# Mutating a nanobody against the chaperone TorD

The target is the molecular chaperone TorD from Eggerthella sinensis: MEQHEREEVTAVNAARKGFYEFLASVYKLELTDEQIATVATQALPLDDEYVGGGYAQVKEYLRHRDSGTRQELAVDYARVFLCAGMYEQMTAPPYESVYTSEEHLLMQDARDAVLAFYRGEELDLPADNTTPEDHLSFEFQFMAKLVERAQAALEAGDETRYEELCAKQRAFYDEHLAPWVPHLCADVRAYARTGFYRGIADVTEGFLKLEGEILALCARAA

The starting binder is a nanobody (VHH): DVQLVESGGGLVQAGGSLRLSCAASGFLFRLYRMYWGRQAPGKGREWVSDISGTGSRTYYASSVKGRFTISRDNAKNTLYLQMNNLKPEDTALYYCVKGGLVLVSSPEVWGQGTQVTVSS

In silico complex, binder last:
Amino acid sequence: MEQHEREEVTAVNAARKGFYEFLASVYKLELTDEQIATVATQALPLDDEYVGGGYAQVKEYLRHRDSGTRQELAVDYARVFLCAGMYEQMTAPPYESVYTSEEHLLMQDARDAVLAFYRGEELDLPADNTTPEDHLSFEFQFMAKLVERAQAALEAGDETRYEELCAKQRAFYDEHLAPWVPHLCADVRAYARTGFYRGIADVTEGFLKLEGEILALCARAA
Amino acid sequence: DVQLVESGGGLVQAGGSLRLSCAASGFLFRLYRMYWGRQAPGKGREWVSDISGTGSRTYYASSVKGRFTISRDNAKNTLYLQMNNLKPEDTALYYCVKGGLVLVSSPEVWGQGTQVTVSS
Repeated sequence: MEQHEREEVTAVNAARKGFYEFLASVYKLELTDEQIATVATQALPLDDEYVGGGYAQVKEYLRHRDSGTRQELAVDYARVFLCAGMYEQMTAPPYESVYTSEEHLLMQDARDAVLAFYRGEELDLPADNTTPEDHLSFEFQFMAKLVERAQAALEAGDETRYEELCAKQRAFYDEHLAPWVPHLCADVRAYARTGFYRGIADVTEGFLKLEGEILALCARAA
Repeated sequence: DVQLVESGGGLVQAGGSLRLSCAASGFLFRLYRMYWGRQAPGKGREWVSDISGTGSRTYYASSVKGRFTISRDNAKNTLYLQMNNLKPEDTALYYCVKGGLVLVSSPEVWGQGTQVTVSS
């Protein structure tokens, strides 16, 4: 691989890792004031065909931010993702098992399957973790870690490990993200009250469309 | 050392067809959105069509939709524009354009262009 080609791959991997980490943080907890200010002021790829439209919606919402914005987002987060409120069926719980089990219940086969992936890379959740392992934030953090490790293998010239990590990214995407996350995004668009979370759903779905295209290129069947 | 070399232009009668090609080098072609722009005499540059890095998503200006087809061959680092049912208003210098790297904002790079002239 030529040096300029390595630089291009490195830039894409850095961006992919950053998107997974950002989205993980957005789904994990309600935003802090500092996070809101960062998203409102940071340069974003508004012209990108996959994520640009979703980010434009987020930036438009935040253009009108004020002292009440944090509370408004916290209420919307709790209602949509934590199922707080009187319309429980109009929510988008961010757990794989909710969308893939027969009963749409937490702690089903999806949790055990993702945990096997995490353990296959010797990754453990914090000892005090009370959140089911198939929460979208953990699944996105796992992808971010796989991208980081693949980048490290690329820099070390370890082609075998790089190919193994690319194949693992594709397997996790195909088995544990693609089957359900678009359904989550549709529910968020339908039930969120803020342009922030509707825009985040568009970013999430757009980013995953791009990921499907990238990972097909890396892990092509012989 | 980005290079974009357009070819396939020429003189054609209205209703005819041409296929433009763009040979690309100096970058990982498959990671970039690519597009065709054009510049008619006395006018500014105009976006015509673009295509995602994998070729899975295509977009067209309303003036060419249904007549033009953008495609790419990532194994050959080549971008194409099939132009059918050409009209005199399609007369322009056609440019291959390297768009942004996926997820990353980057400057556009324009080729030298290939002339398309459509006689009435």

Residues are numbered sequentially along each chain, not by an antibody scheme. All structures and outcomes here are computed predictions, plausible but unconfirmed by experiment.

The site is mostly helical, with a hydrophobic patch formed by TorD's Val12, Ala15, Phe19, Phe207 and Leu210. Around it lie Glu5, Glu8, Glu213 and a loop carrying Asp48, Glu49 and Tyr50. The starting nanobody covers the patch with CDR3, while CDR1 reaches Glu8 and CDR2 meets Glu213 and Tyr50. Each variant is made from and compared with the baseline, the best design so far.

## Ser56Leu

Ser56Leu in CDR2 leaves predicted affinity about the same. The serine hydrogen-bonds to TorD's Glu213, whereas leucine has no hydroxyl and only grazes it. That bond appears dispensable, and the starting design remains the baseline.

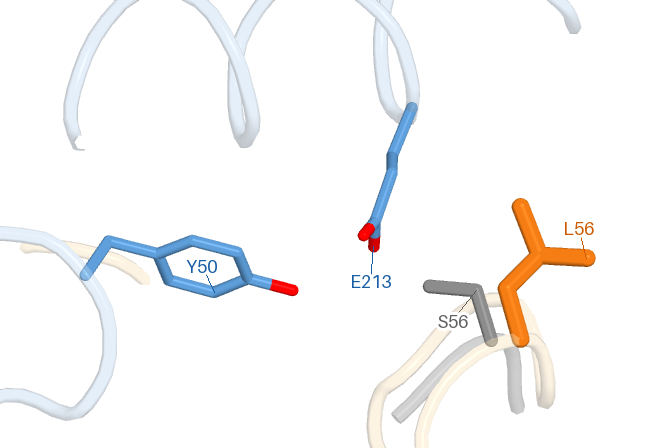
Ser56Leu, with the old side chain in gray, the new one in orange and the target's Tyr50 and Glu213 in blue. Here and below, any dashes link polar atoms that lie close in one sampled model; the discussion ignores those that don't recur across predictions.

## Gly100Asn and Val102Pro

With Gly100Asn and Val102Pro together in CDR3, predicted affinity rises, and both enter the baseline. Position 100 makes no lasting target contact as either residue. Val102 rests against TorD's Val12 and Leu210, while proline keeps only Leu210, so the contacts do not explain the gain. Both mutations restrict backbone freedom and might steady the loop, but this variant cannot separate their effects.

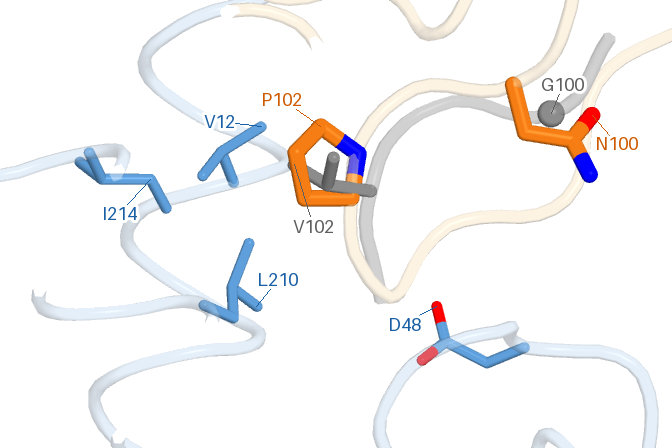
Gly100Asn and Val102Pro with the target's Val12, Asp48, Leu210 and Ile214.

## Tyr32Lys and Tyr59Lys

Combining Tyr32Lys in CDR1 with Tyr59Lys in CDR2 hardly moves predicted affinity, and neither is kept. Lys32 forms a salt bridge with TorD's Glu8 in place of the tyrosine's hydrogen bond and packing. Position 59 loses a glancing contact with the target's Glu49, and the binder's Gly26 loses its backbone hydrogen bond to His4. The new charge pair may simply offset these losses.

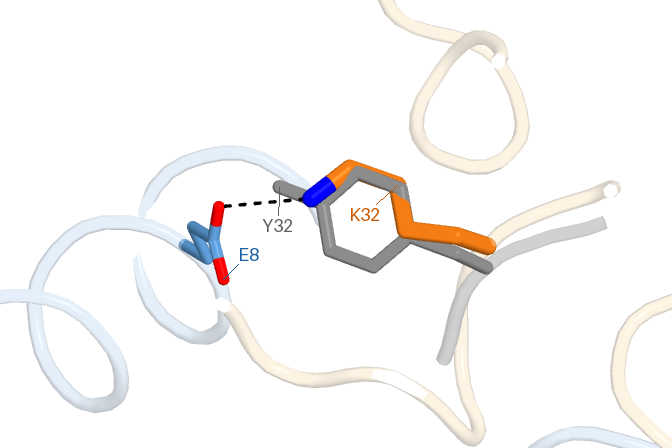
Tyr32Lys beside the target's Glu8.

## Pro102Glu

Predicted affinity falls sharply with Pro102Glu, so proline stays. The proline lies against TorD's Leu210, but the glutamate variant has no reliable modelled placement. A carboxylate is probably costly to bury on this hydrophobic patch, especially with acidic residues nearby.

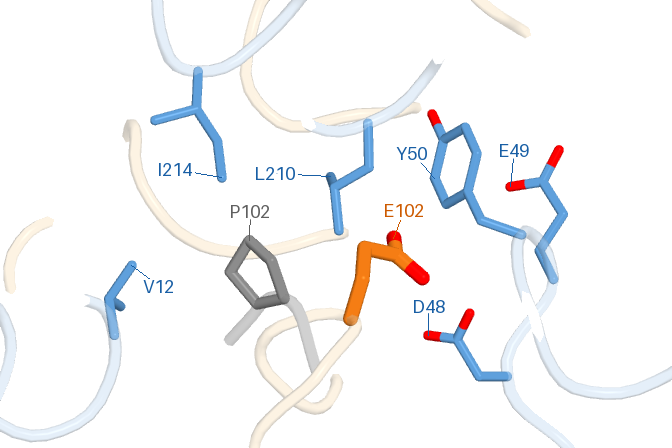
Pro102Glu with the target's Val12, Asp48, Glu49, Tyr50, Leu210 and Ile214.

## Leu103Ser

Leu103Ser in CDR3 is expected to reduce affinity greatly and is discarded. In the baseline, Leu103 nestles among TorD's Ala15, Arg16, Phe19, Val51, Phe207 and Leu210, with its backbone hydrogen-bonded to Asp48. With a small, polar serine there, no convincing complex emerges, which suggests that the leucine is a hydrophobic anchor.

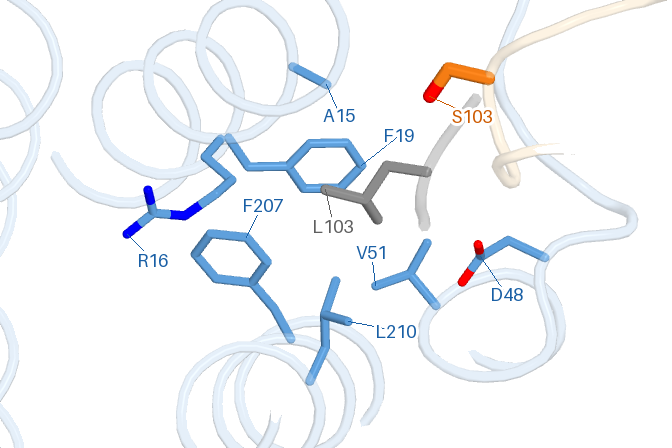
Leu103Ser laid onto the baseline pose, among the target's Ala15, Arg16, Phe19, Asp48, Val51, Phe207 and Leu210.

## Leu101Phe

Predicted affinity decreases with Leu101Phe in CDR3, and leucine is retained. Leu101 contacts TorD's Glu8 and Val12, whereas phenylalanine meets Val12 and Ile214 in a shifted pose. The binder's Pro102 gains contact with Tyr50, but its Leu28 leaves Glu5, its Arg57 leaves Tyr50, and its Ser56 no longer bonds to Glu213. The larger ring seems to fit only at the expense of the other loops.

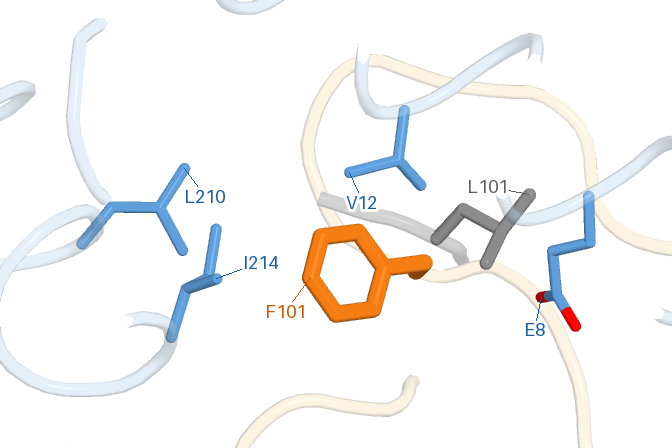
Leu101Phe with the target's Glu8, Val12, Leu210 and Ile214.

## Pro102Asp

With Pro102Asp, predicted affinity falls steeply, and the baseline stands. Where proline sits against TorD's Leu210, aspartate leaves the binding mode uncertain. Both acids fare badly here, which points to charge more than side-chain length.

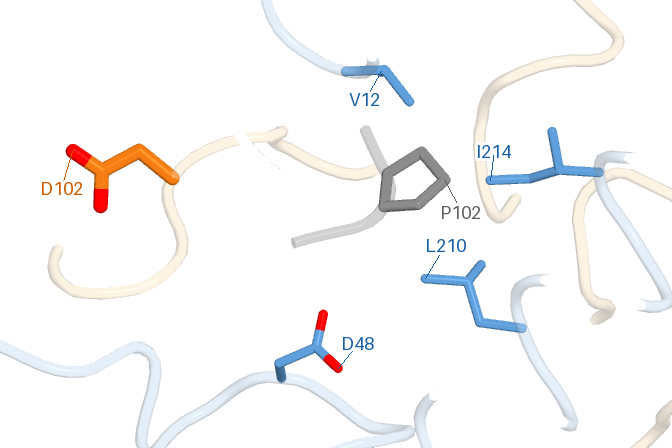
Pro102Asp laid onto the baseline pose, with the target's Val12, Asp48, Leu210 and Ile214.

## Phe27Lys

Phe27Lys in CDR1 has little effect on predicted affinity and is not carried forward. Phenylalanine only brushes TorD's His4 and Glu8, while lysine lies against Glu5 and makes a backbone hydrogen bond to it. The pose shifts, giving the binder's Lys98 a salt bridge to Glu8 and bringing its Leu31 onto Ile214 and its Pro102 onto Tyr50. Its Gly26 and Leu28 lose their hold on the target's first helix, so gains and losses apparently cancel.

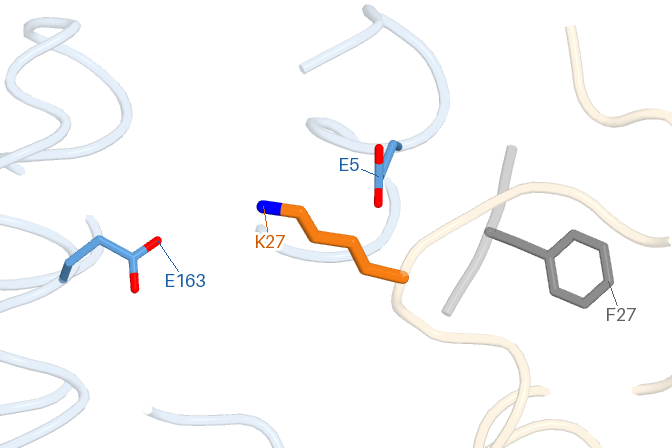
Phe27Lys with the target's Glu5 and Glu163, the old binder laid onto the new pose.

## Leu31Lys

Leu31Lys in CDR1 brings a large decrease in predicted affinity and is dropped. Leucine leans on TorD's Glu8, so a lysine might seem a natural partner, yet the variant cannot be placed with confidence. The position may need a nonpolar side chain because the target's Val9 and Val12 are also close.

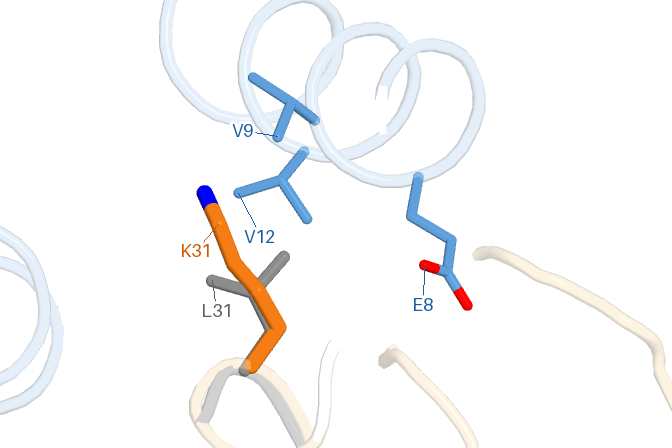
Leu31Lys laid onto the baseline pose, with the target's Glu8, Val9 and Val12.

## Arg30Tyr and Arg57Met

Predicted affinity holds steady with Arg30Tyr in CDR1 plus Arg57Met in CDR2, so both arginines stay. Tyr30 settles against TorD's Leu217, which Arg30 only skims. Met57 trades a salt bridge with the target's Glu49 for packing against Glu49 and Lys209, and keeps contact with Tyr50. The binder's Gly26 loses its bond to His4. Added packing may balance the lost polar interactions.

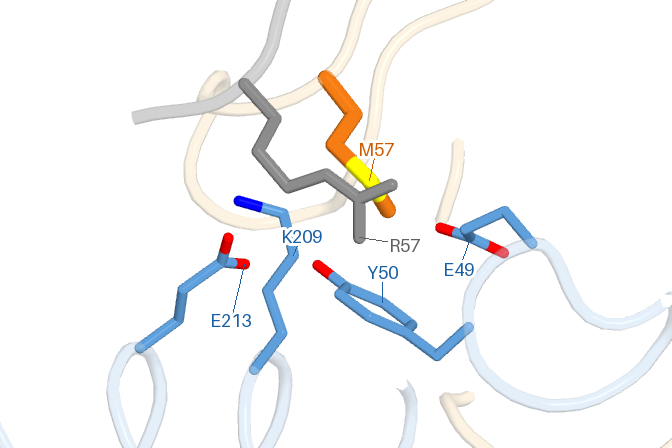
Arg57Met with the target's Glu49, Tyr50, Lys209 and Glu213.

## Pro102Val

The reversion Pro102Val leaves predicted affinity essentially unchanged, and the baseline keeps proline. Valine touches TorD's Val12 as well as Leu210, while the binder's Leu103 loses its Val51 contact and its bond to Asp48. Either compact nonpolar residue seems to serve. Since this variant differs from the start only by Asn100, the asparagine probably contributes to the earlier gain.

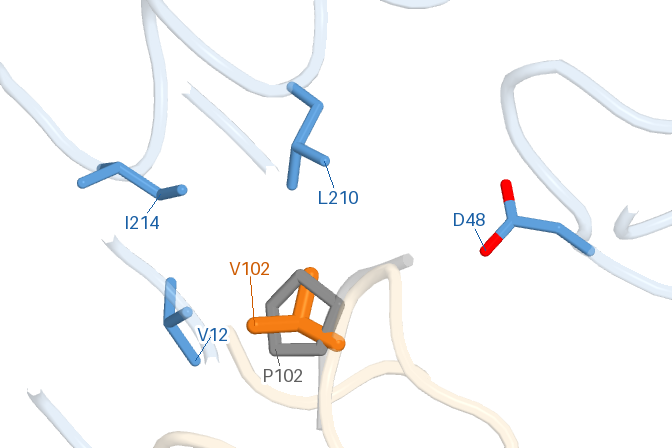
Pro102Val with the target's Val12, Asp48, Leu210 and Ile214.

## Ser52Leu

Ser52Leu in CDR2 is expected to be roughly neutral for affinity and is not adopted. Serine lightly touches TorD's Tyr50 and Glu213, and leucine makes fuller contact with Glu213. The binder's Arg30, Leu31 and Tyr59 gain contacts with Arg220, Leu217 and Glu49, respectively. In what looks like an even trade, its Arg57 leaves Tyr50, and the backbone bonds to the target's His4 and Asp48 disappear.

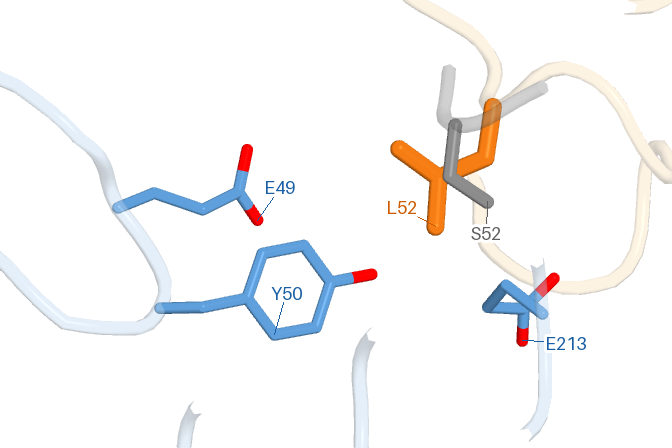
Ser52Leu with the target's Glu49, Tyr50 and Glu213.

## Arg57Leu

Predicted affinity is much the same with Arg57Leu, so arginine remains. Leucine preserves the packing against TorD's Tyr50 but gives up the salt bridge to Glu49. The binder's Asp50 now lies close to that like-charged glutamate, and its Leu103 loses the bond to Asp48. The salt bridge therefore seems inessential.

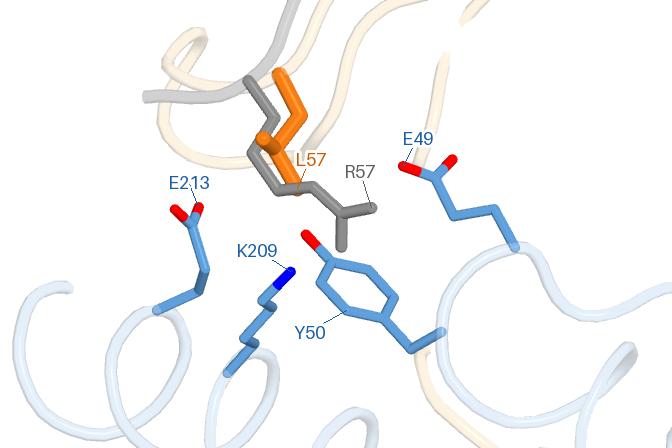
Arg57Leu with the target's Glu49, Tyr50, Lys209 and Glu213.

## Tyr32Phe

Tyr32Phe in CDR1 is expected to enhance affinity and joins the baseline. Removing the hydroxyl sacrifices a hydrogen bond to TorD's Glu8, but the ring still lies against that residue, and the binder's Leu31 gains contact with Val9. The hydrogen bond may have barely repaid the cost of shedding water, and a plain ring may let the loop seat better.

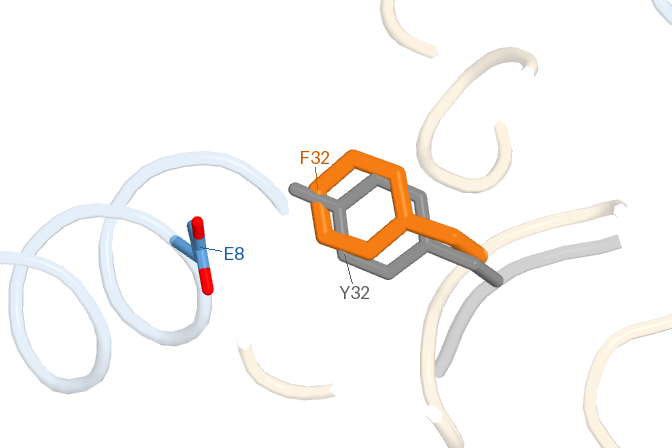
Tyr32Phe beside the target's Glu8.

## Gly53Tyr

Predicted affinity increases greatly with Gly53Tyr in CDR2, giving a new baseline. Glycine has no persistent target contact, whereas tyrosine reaches TorD's Leu210 and makes a backbone hydrogen bond to Glu213. The binder's Thr54 adds its own backbone bond to Glu213, and its Pro102 gains Val12 and Ile214. In exchange, its Leu31 leaves Glu8, and its Leu103 loses Val51 and the bond to Asp48. The ring probably fills empty space beside the hydrophobic patch, extending the buried surface.

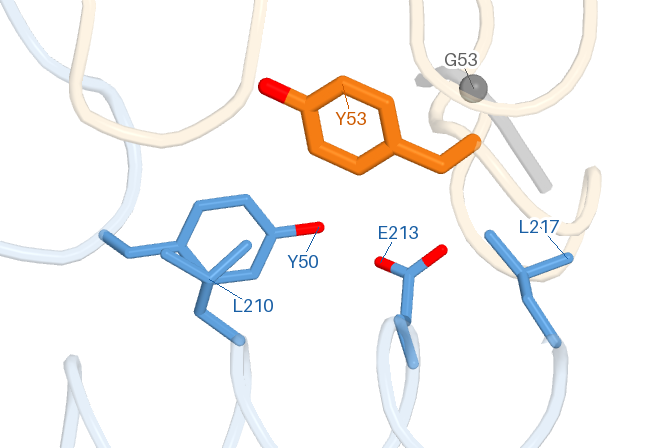
Gly53Tyr with the target's Tyr50, Leu210, Glu213 and Leu217.

## The resulting design and what TorD favors

The best design carries Tyr32Phe, Gly53Tyr, Gly100Asn and Val102Pro, and its predicted affinity is far above that of the start, with a confidently modelled interface.

Its sequence is: DVQLVESGGGLVQAGGSLRLSCAASGFLFRLFRMYWGRQAPGKGREWVSDISYTGSRTYYASSVKGRFTISRDNAKNTLYLQMNNLKPEDTALYYCVKGNLPLVSSPEVWGQGTQVTVSS

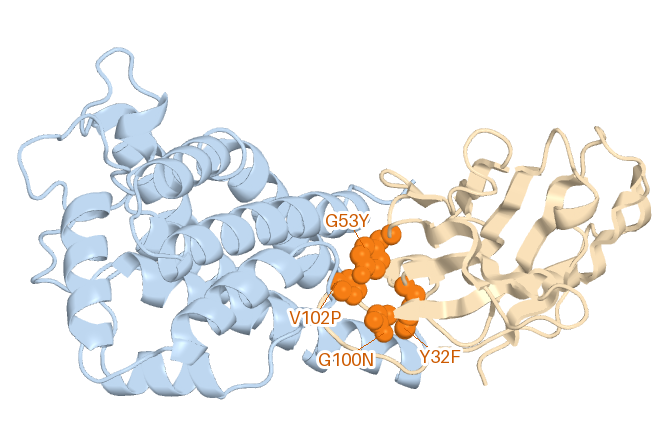
The whole final complex, with the target in pale blue, the binder in pale orange and the side chains that differ from the start as orange spheres.

The predictions favor a binder that covers TorD's hydrophobic patch with well-fitted nonpolar side chains. In CDR3, that means leucine at 103 against the target's Phe19 and Phe207, proline or valine at 102, and leucine at 101, with Asn100 perhaps helping indirectly. They also favor tyrosine at binder position 53, reaching the target's Leu210, and leucine at 31 and phenylalanine at 32 along its first helix.

Binder positions 27, 30, 52, 56, 57 and 59 tolerate the substitutions tried, and variants that gain salt bridges to the acidic rim show no predicted benefit. The changes to avoid are an acid at 102, a small polar residue at 103, lysine at 31 and a bulky ring at 101.